# Reviewing a minibinder against UPF0102 protein DEG55_04635

This site on UPF0102 protein DEG55_04635, from Acidaminococcaceae, asks a binder to match several kinds of chemistry at once. A helix mixes hydrophobic and basic side chains, a strand exposes backbone polar groups beside an aspartate, and the surrounding loops add further charges and aromatic rings. The binder is a helical protein of 76 residues.

Target sequence: MLTKKEIGRRGEEIAAEFLERKGLHVVERNYYSRWGELDLVAVKPDPDDVENETWFNDDFFQKMNGDVQEQRGICVHFVEVKTRTGTDYGTPGAAVTYTKQQKLRKTALIWLQEQEQYYSDLCFDVIEVWVAGKTAKIRWLKNCF

Starting binder: SLREQLDEVRRTRRKAIQSFAKYAVKHIGDPDFDQEFAKFAAFVIAHRARERELKLAMGLITEEEAAEQEAKLRQQ

Here is the predicted structure of the unmutated complex.
Amino acid sequence: MLTKKEIGRRGEEIAAEFLERKGLHVVERNYYSRWGELDLVAVKPDPDDVENETWFNDDFFQKMNGDVQEQRGICVHFVEVKTRTGTDYGTPGAAVTYTKQQKLRKTALIWLQEQEQYYSDLCFDVIEVWVAGKTAKIRWLKNCF
Amino acid sequence: SLREQLDEVRRTRRKAIQSFAKYAVKHIGDPDFDQEFAKFAAFVIAHRARERELKLAMGLITEEEAAEQEAKLRQQ
């Protein structure tokens, strides 16, 4: 039987792999500040690069020039991972409380100040992971707070 | 042009995020910090909404996509 800590770590690993498959790059895990903790921080090209837009190639060329400041920028996702082992999939939102949201936002701002790179947008996401034996179900609530 | 307006909205939002992160390091413990954060959040949300309007006008997103994005913002 897995401990609560082991279940949480497994959920975070699953969430990180899921984000990578979705085209994001996980750049931070378990970041601490005096106001709170960030579970995962993931980045991707700015969502202005909509898959169905004819402008997509221009953004790639700007990346290849090695100057990230002139193009679309980078979106950063601060992801709270909620791991469960029950069978009650789809119960939304043992919601991130207002107090917890403020702690996460403050911690995110501290993390942002430490970075050399500018971000054109920031998103606060929840990923819910239900682990059942060898399988897992994932729900990604993007930009939900 | 619409492209110029979109670029300006995005640049302005990026600068605001960076500036507020710098402000936060110095002032996160101040009694009025939560009020200042709320102003910052409202500014970011307004610029997201403006960007969405510009993308619609340019044909870069559909009305269905814009409505979905707007609904997510209202949850905040």

All structures and binding outcomes here are computed, not measured. Each candidate mutates the working design, meaning the best binder so far, and is compared with it.

## 1. Arg48Trp

The Arg48Trp candidate is predicted to perform far worse than the starting design and is dropped. On binder helix 2, Arg48 forms a salt bridge with target Asp121 and a hydrogen bond to the backbone of target Leu122. With tryptophan, no reliable pose emerges, plausibly because a bulky, neutral ring cannot replace those polar interactions.

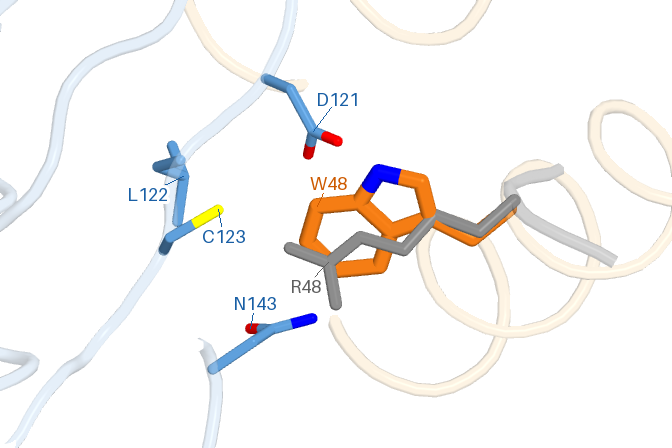
Arg48Trp is laid onto the earlier pose, with the old side chain gray, the new one orange, and target residues including Asp121 and Leu122 blue. Throughout, dashed lines are the polar contacts of just the one model drawn; the text goes by what most predictions agree on, which may be fewer bonds.

## 2. Gln18Arg

With Gln18Arg, predicted affinity rises sharply. Gln18, on binder helix 1, rests against target Tyr118; arginine keeps that contact and adds a hydrogen bond to the tyrosine. Packing also appears elsewhere, at target Gly73, Asp48 and Asn143, so the gain may extend beyond the new bond. This becomes the working design.

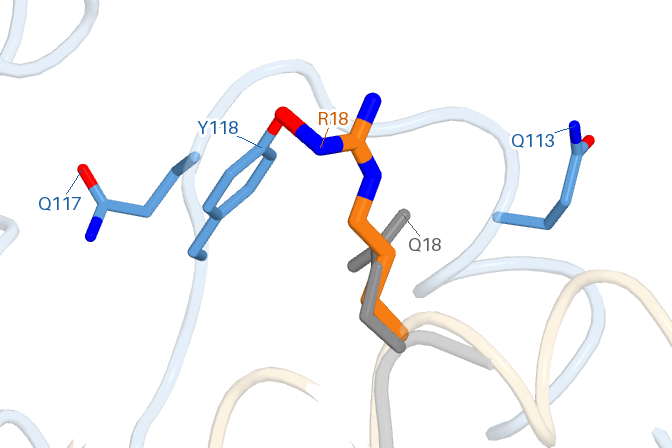
Gln18Arg is shown with target Gln113, Gln117 and Tyr118.

## 3. Arg13Lys and Arg18Lys

According to the prediction, Arg13Lys with Arg18Lys makes the binder no better or worse at holding the target. On helix 1, Lys13 keeps the hydrogen bond to the target's Ser120 backbone and forms a salt bridge with its Asp121. Lys18 preserves both bonding and packing to target Tyr118. One long, positive side chain seems able to stand in for another, but the working design keeps its arginines.

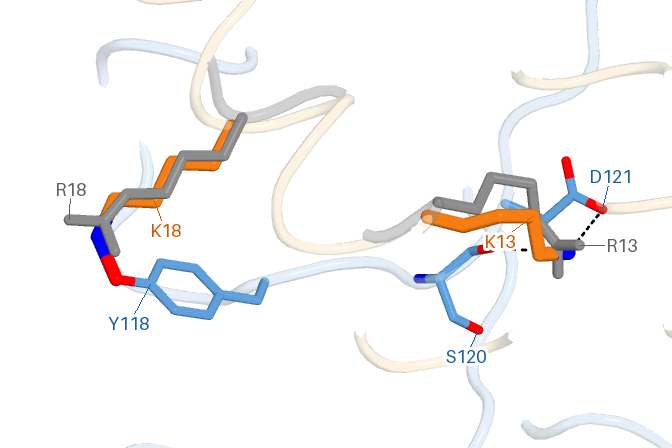
Arg13Lys and Arg18Lys are shown with target Tyr118, Ser120 and Asp121.

## 4. Phe37Tyr

Modelled binding goes up with Phe37Tyr, which is carried forward. Either ring on binder helix 2 lies against Arg105 and Leu109 of the target helix. A hydroxyl may suit this partly polar surface, but it makes no new hydrogen bond, and the contacts do not explain the gain.

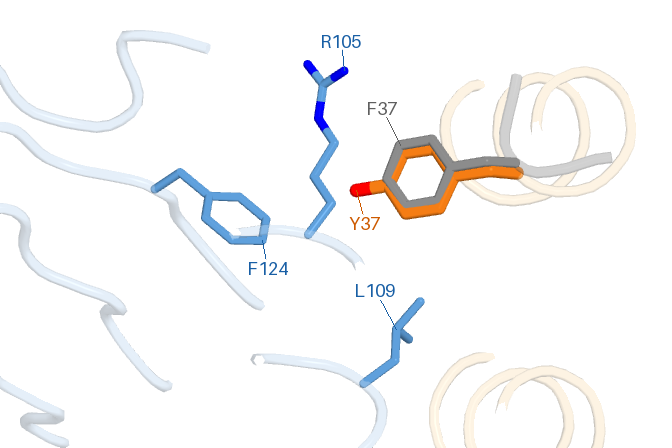
Phe37Tyr is shown with target Arg105, Leu109 and Phe124.

## 5. Arg11Glu and Arg13Lys

In the computation, Arg11Glu with Arg13Lys appears neutral, and neither is kept. Position 11 on binder helix 1 only grazes target Glu70 whichever charge it carries, which may be why the reversal is tolerated. Lys13 again retains the bond to the target's Ser120 backbone and pairs with its Asp121.

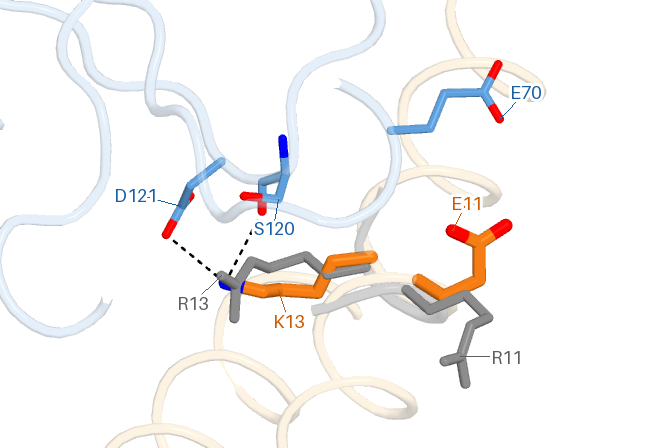
Arg11Glu and Arg13Lys are shown with target Glu70, Ser120 and Asp121.

## 6. Arg13Ser

Against the target, the Arg13Ser candidate is expected to perform far worse than the working design. Serine makes no stable contact, giving up arginine's backbone hydrogen bond to target Ser120 and its packing there and at Asp121. The pose shifts, and binder Ile17 also loses touch with target Asp121. Since lysine is tolerated, the position probably needs reach, positive charge or both. Arg13 stays.

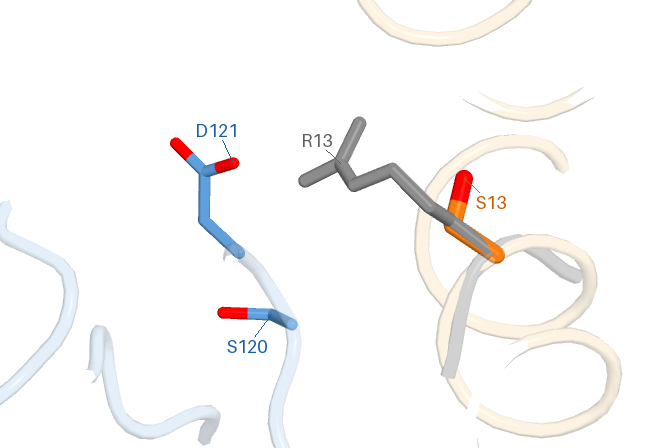
Arg13Ser is shown with target Ser120 and Asp121.

## 7. Arg10Leu

With Arg10Leu, predicted affinity stays put. Arg10 on binder helix 1 forms salt bridges with target Asp46 and Asp49 and touches target Gly73, whereas leucine leans on target Arg72. Those loop salt bridges seem replaceable, perhaps because water competes well for the charges. The mutation is not adopted.

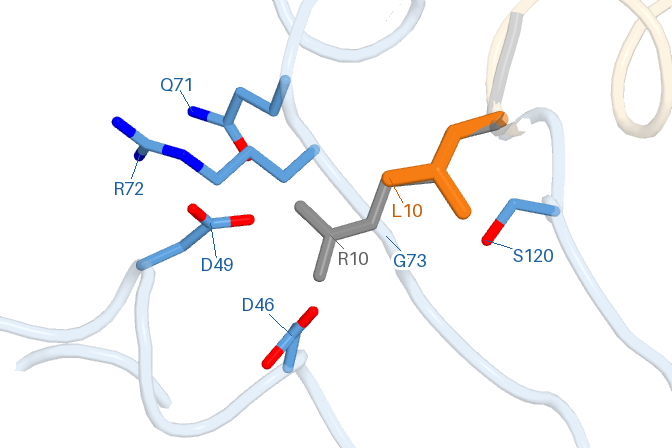
Arg10Leu is shown with target residues including Asp46, Asp49, Arg72 and Gly73.

## 8. Arg18Trp and Phe20Leu

Arg18Trp with Phe20Leu is predicted to make the binder much worse at holding the target, and both are discarded. In the working design, these helix 1 residues lie against target Tyr118 and Leu109, respectively. The candidate cannot be placed with confidence. Added bulk at position 18 or lost aromatic surface at position 20 could be responsible, but the effects cannot be separated.

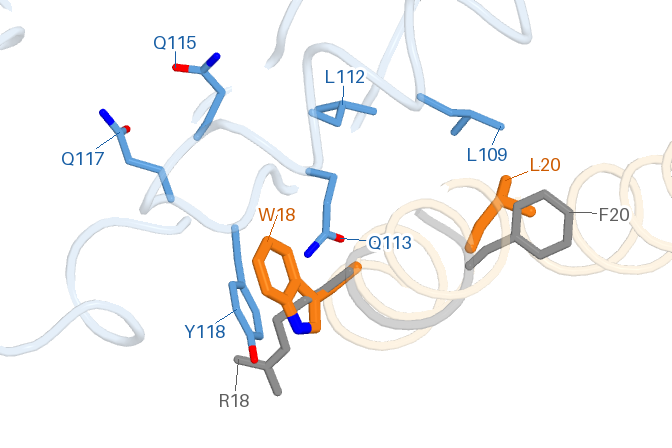
Arg18Trp and Phe20Leu are shown with target residues including Leu109, Gln113 and Tyr118.

## 9. Arg48His

Computed binding drops steeply with Arg48His, so Arg48 remains. Histidine touches and hydrogen-bonds to target Asp121, but the salt bridge and the bond to the target's Leu122 backbone are gone. Histidine is shorter than arginine and mostly uncharged. Together with the tryptophan result, this suggests that the strand favors a positive group able to reach both partners.

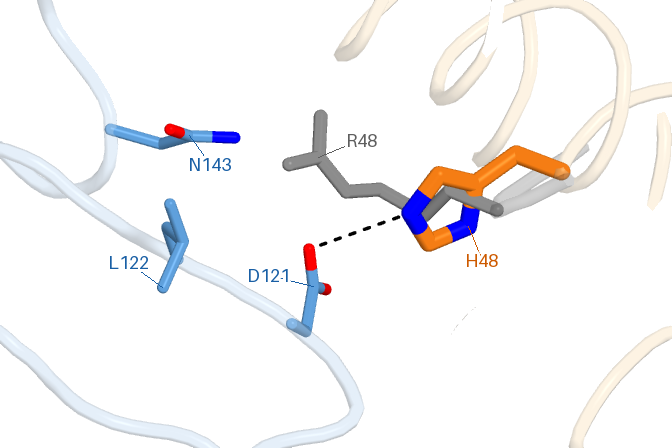
Arg48His is shown with target Asp121, Leu122 and Asn143.

## 10. Lys72Met

Lys72Met appears neutral in the model and is not retained. Lys72 on binder helix 3 sits near the like charge of target Lys142, while methionine merely brushes that residue. Removing the charge brings no evident benefit, so any repulsion is probably weak.

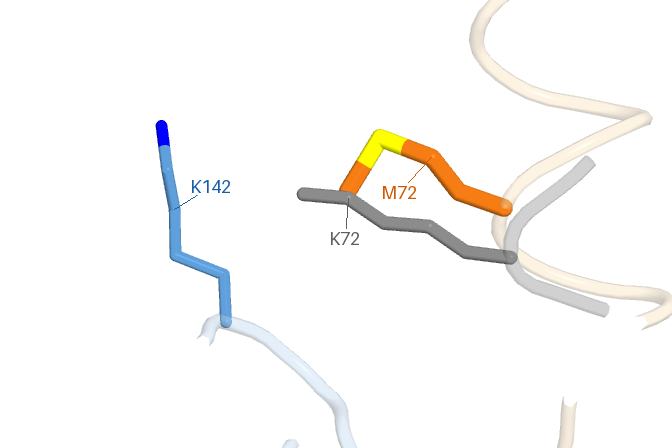
Lys72Met is shown with target Lys142.

## 11. Ala24Gln

The Ala24Gln candidate is predicted to fall far behind the working design and is set aside. Ala24 on binder helix 1 sits against target Leu109, and the glutamine variant has no dependable pose. The likely reason is that a close hydrophobic contact suited to a methyl group cannot accommodate a longer, polar side chain.

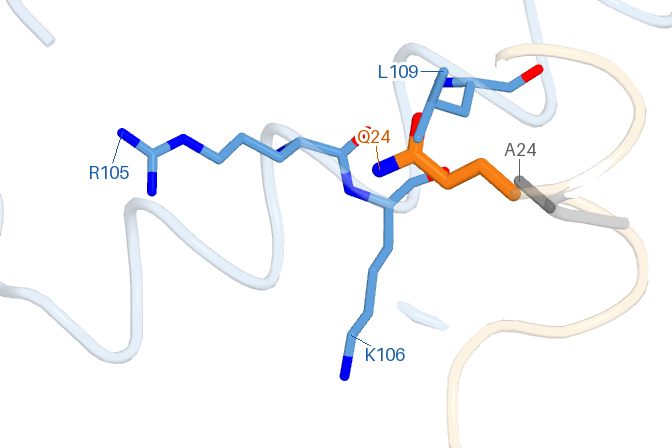
Ala24Gln is laid onto the earlier pose beside target Arg105, Lys106 and Leu109.

## 12. Arg14Ala and Ile28Ala

With Arg14Ala and Ile28Ala, affinity is expected to increase, and both enter the working design. On helix 1, Ala14 gives up arginine's hydrogen bonds to the target backbone at Gln69, Glu70 and Arg72, yet still touches target Tyr118 and Ser120. In the following binder loop, Ala28 loses contact with target Ile110, stays against target Trp35 and Lys106, and hydrogen-bonds to that lysine through its own backbone.

Binder Ile17 and Ala21 also gain packing against target Leu112 and Leu109, respectively. Smaller side chains may let helix 1 settle more snugly, though neither mutation can be credited alone.

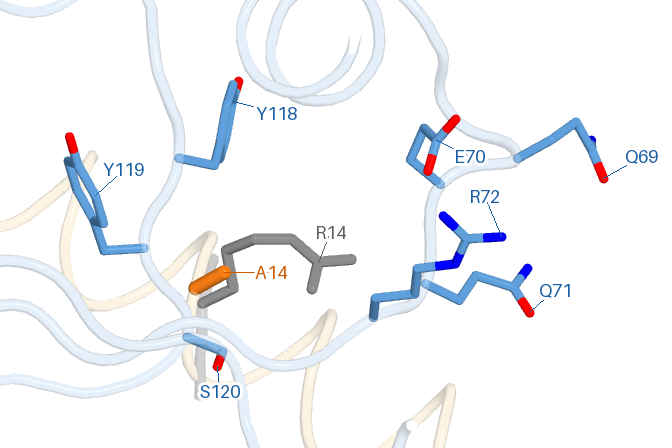
Arg14Ala is shown with target residues including Glu70, Arg72, Tyr118 and Ser120.

## 13. Ala41Trp and Ala71Gly

According to the prediction, Ala41Trp with Ala71Gly leaves the binder's hold about the same. Neither alanine makes a lasting target contact. Trp41 on helix 2 reaches target Leu122, while Gly71 on helix 3 remains unengaged. The added packing may be worth little, or glycine's low helix propensity may offset it. Neither mutation is kept.

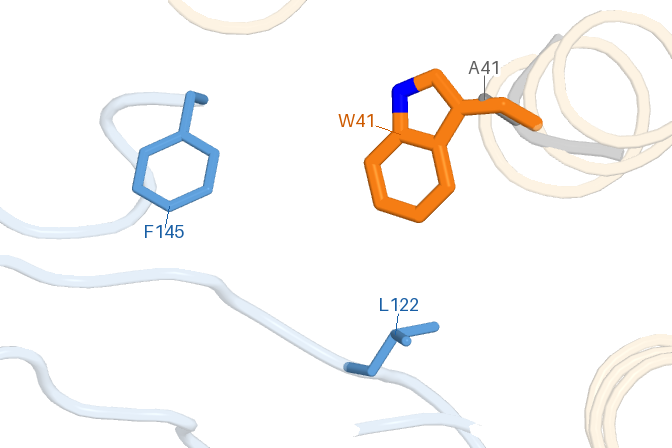
Ala41Trp is shown with target Leu122 and Phe145.

## 14. Lys72Arg

Modelled binding holds level with Lys72Arg. At this stage, neither side chain on binder helix 3 engages the target consistently. As with methionine, the result suggests a permissive position, and lysine stays.

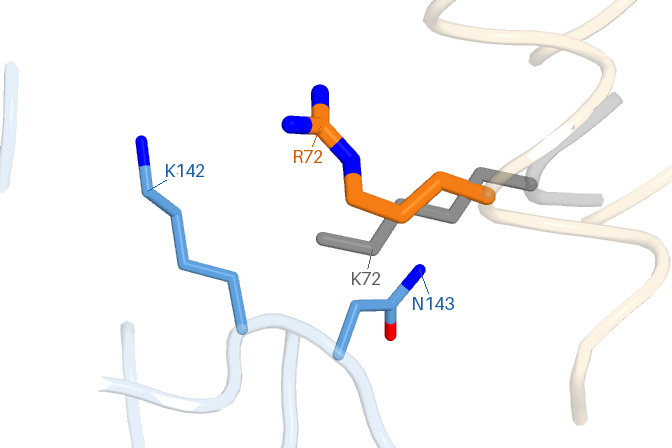
Lys72Arg is shown with target Lys142 and Asn143.

## 15. Lys22Asp and Leu73Asp

Lys22Asp with Leu73Asp appears to boost predicted binding, and both are carried forward. Position 22 on binder helix 1 only skims target Gln113 before and after. On helix 3, Asp73 hydrogen-bonds to target Asn143 where leucine has no stable contact, and binder Gln76 gains packing against target Phe145. Better anchoring of the binder's C-terminal end is plausible, but neither mutation is tested alone, and the shift in net charge could also matter.

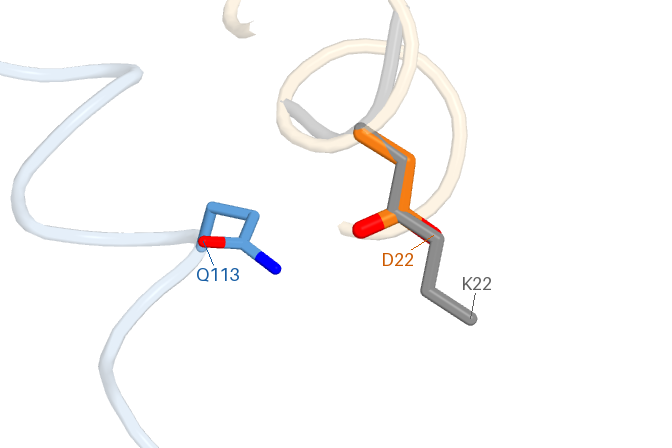
Lys22Asp is shown with target Gln113.

## 16. Arg18Gln

The Arg18Gln candidate is predicted to perform on par with the working design. Binder Arg18 now hydrogen-bonds to the target backbone at Gln113, Gln115 and Gln117. Glutamine loses these bonds but stays against target Tyr118, while binder Arg11 gains a bond to the target's Gln69 backbone. Arginine's large advantage in candidate 2 thus seems to depend on context, perhaps fading as other contacts develop. Arg18 is retained.

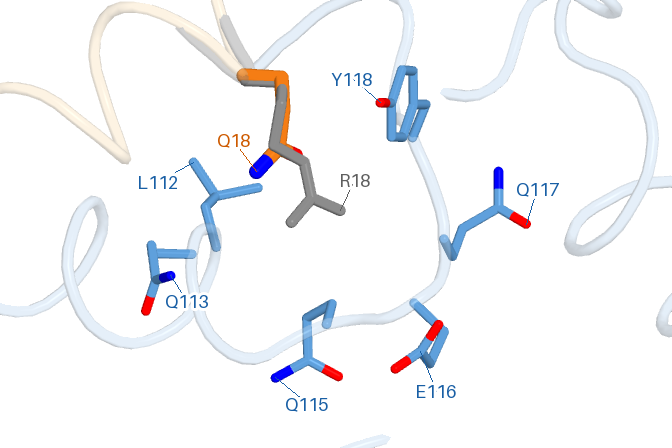
Arg18Gln is shown with target residues including Gln113, Gln115, Gln117 and Tyr118.

## The final design

Candidate 15 is the best overall, carrying Arg14Ala, Gln18Arg, Lys22Asp, Ile28Ala, Phe37Tyr and Leu73Asp. Its predicted binding is far better than that of the starting design, and its interface is modelled with confidence.

Final binder: SLREQLDEVRRTRAKAIRSFADYAVKHAGDPDFDQEYAKFAAFVIAHRARERELKLAMGLITEEEAAEQEAKDRQQ

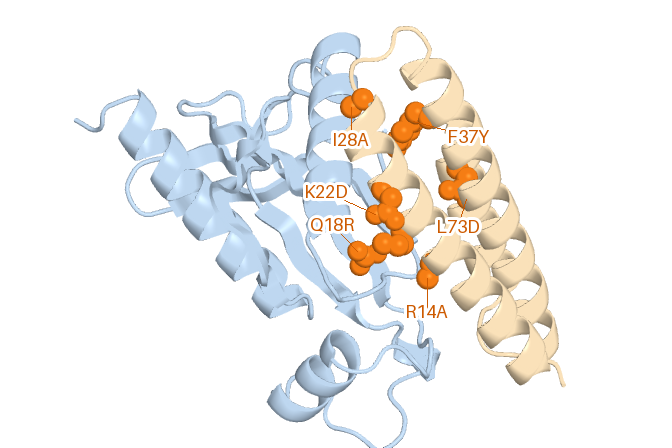
The final complex shows the target in pale blue and the binder in pale orange, with side chains that differ from the start as orange spheres.

## What this target wants from a binder

Along target Ser120, Asp121 and Leu122, the predictions favor long, positive side chains that reach the backbone: arginine at binder position 48, and arginine or lysine at 13. Against the target helix around Leu109, they favor a close-fitting, largely hydrophobic binder face of Ile17, Phe20, Ala21 and Ala24, with tyrosine preferred to phenylalanine at 37.

Alanines at binder positions 14 and 28 are favored as a pair, as are aspartates at 22 and 73. Arginine is the safest choice at 18, facing target Tyr118, although glutamine matches it in the final design. Binder positions 10, 11, 41, 71 and 72 tolerate the mutations tried.

The predictions argue against tryptophan or histidine at 48, serine at 13, glutamine at 24, and tryptophan at 18 combined with leucine at 20. They also suggest protecting the polar contacts at the target strand ahead of the salt bridges from binder position 10 to the target's acidic patch.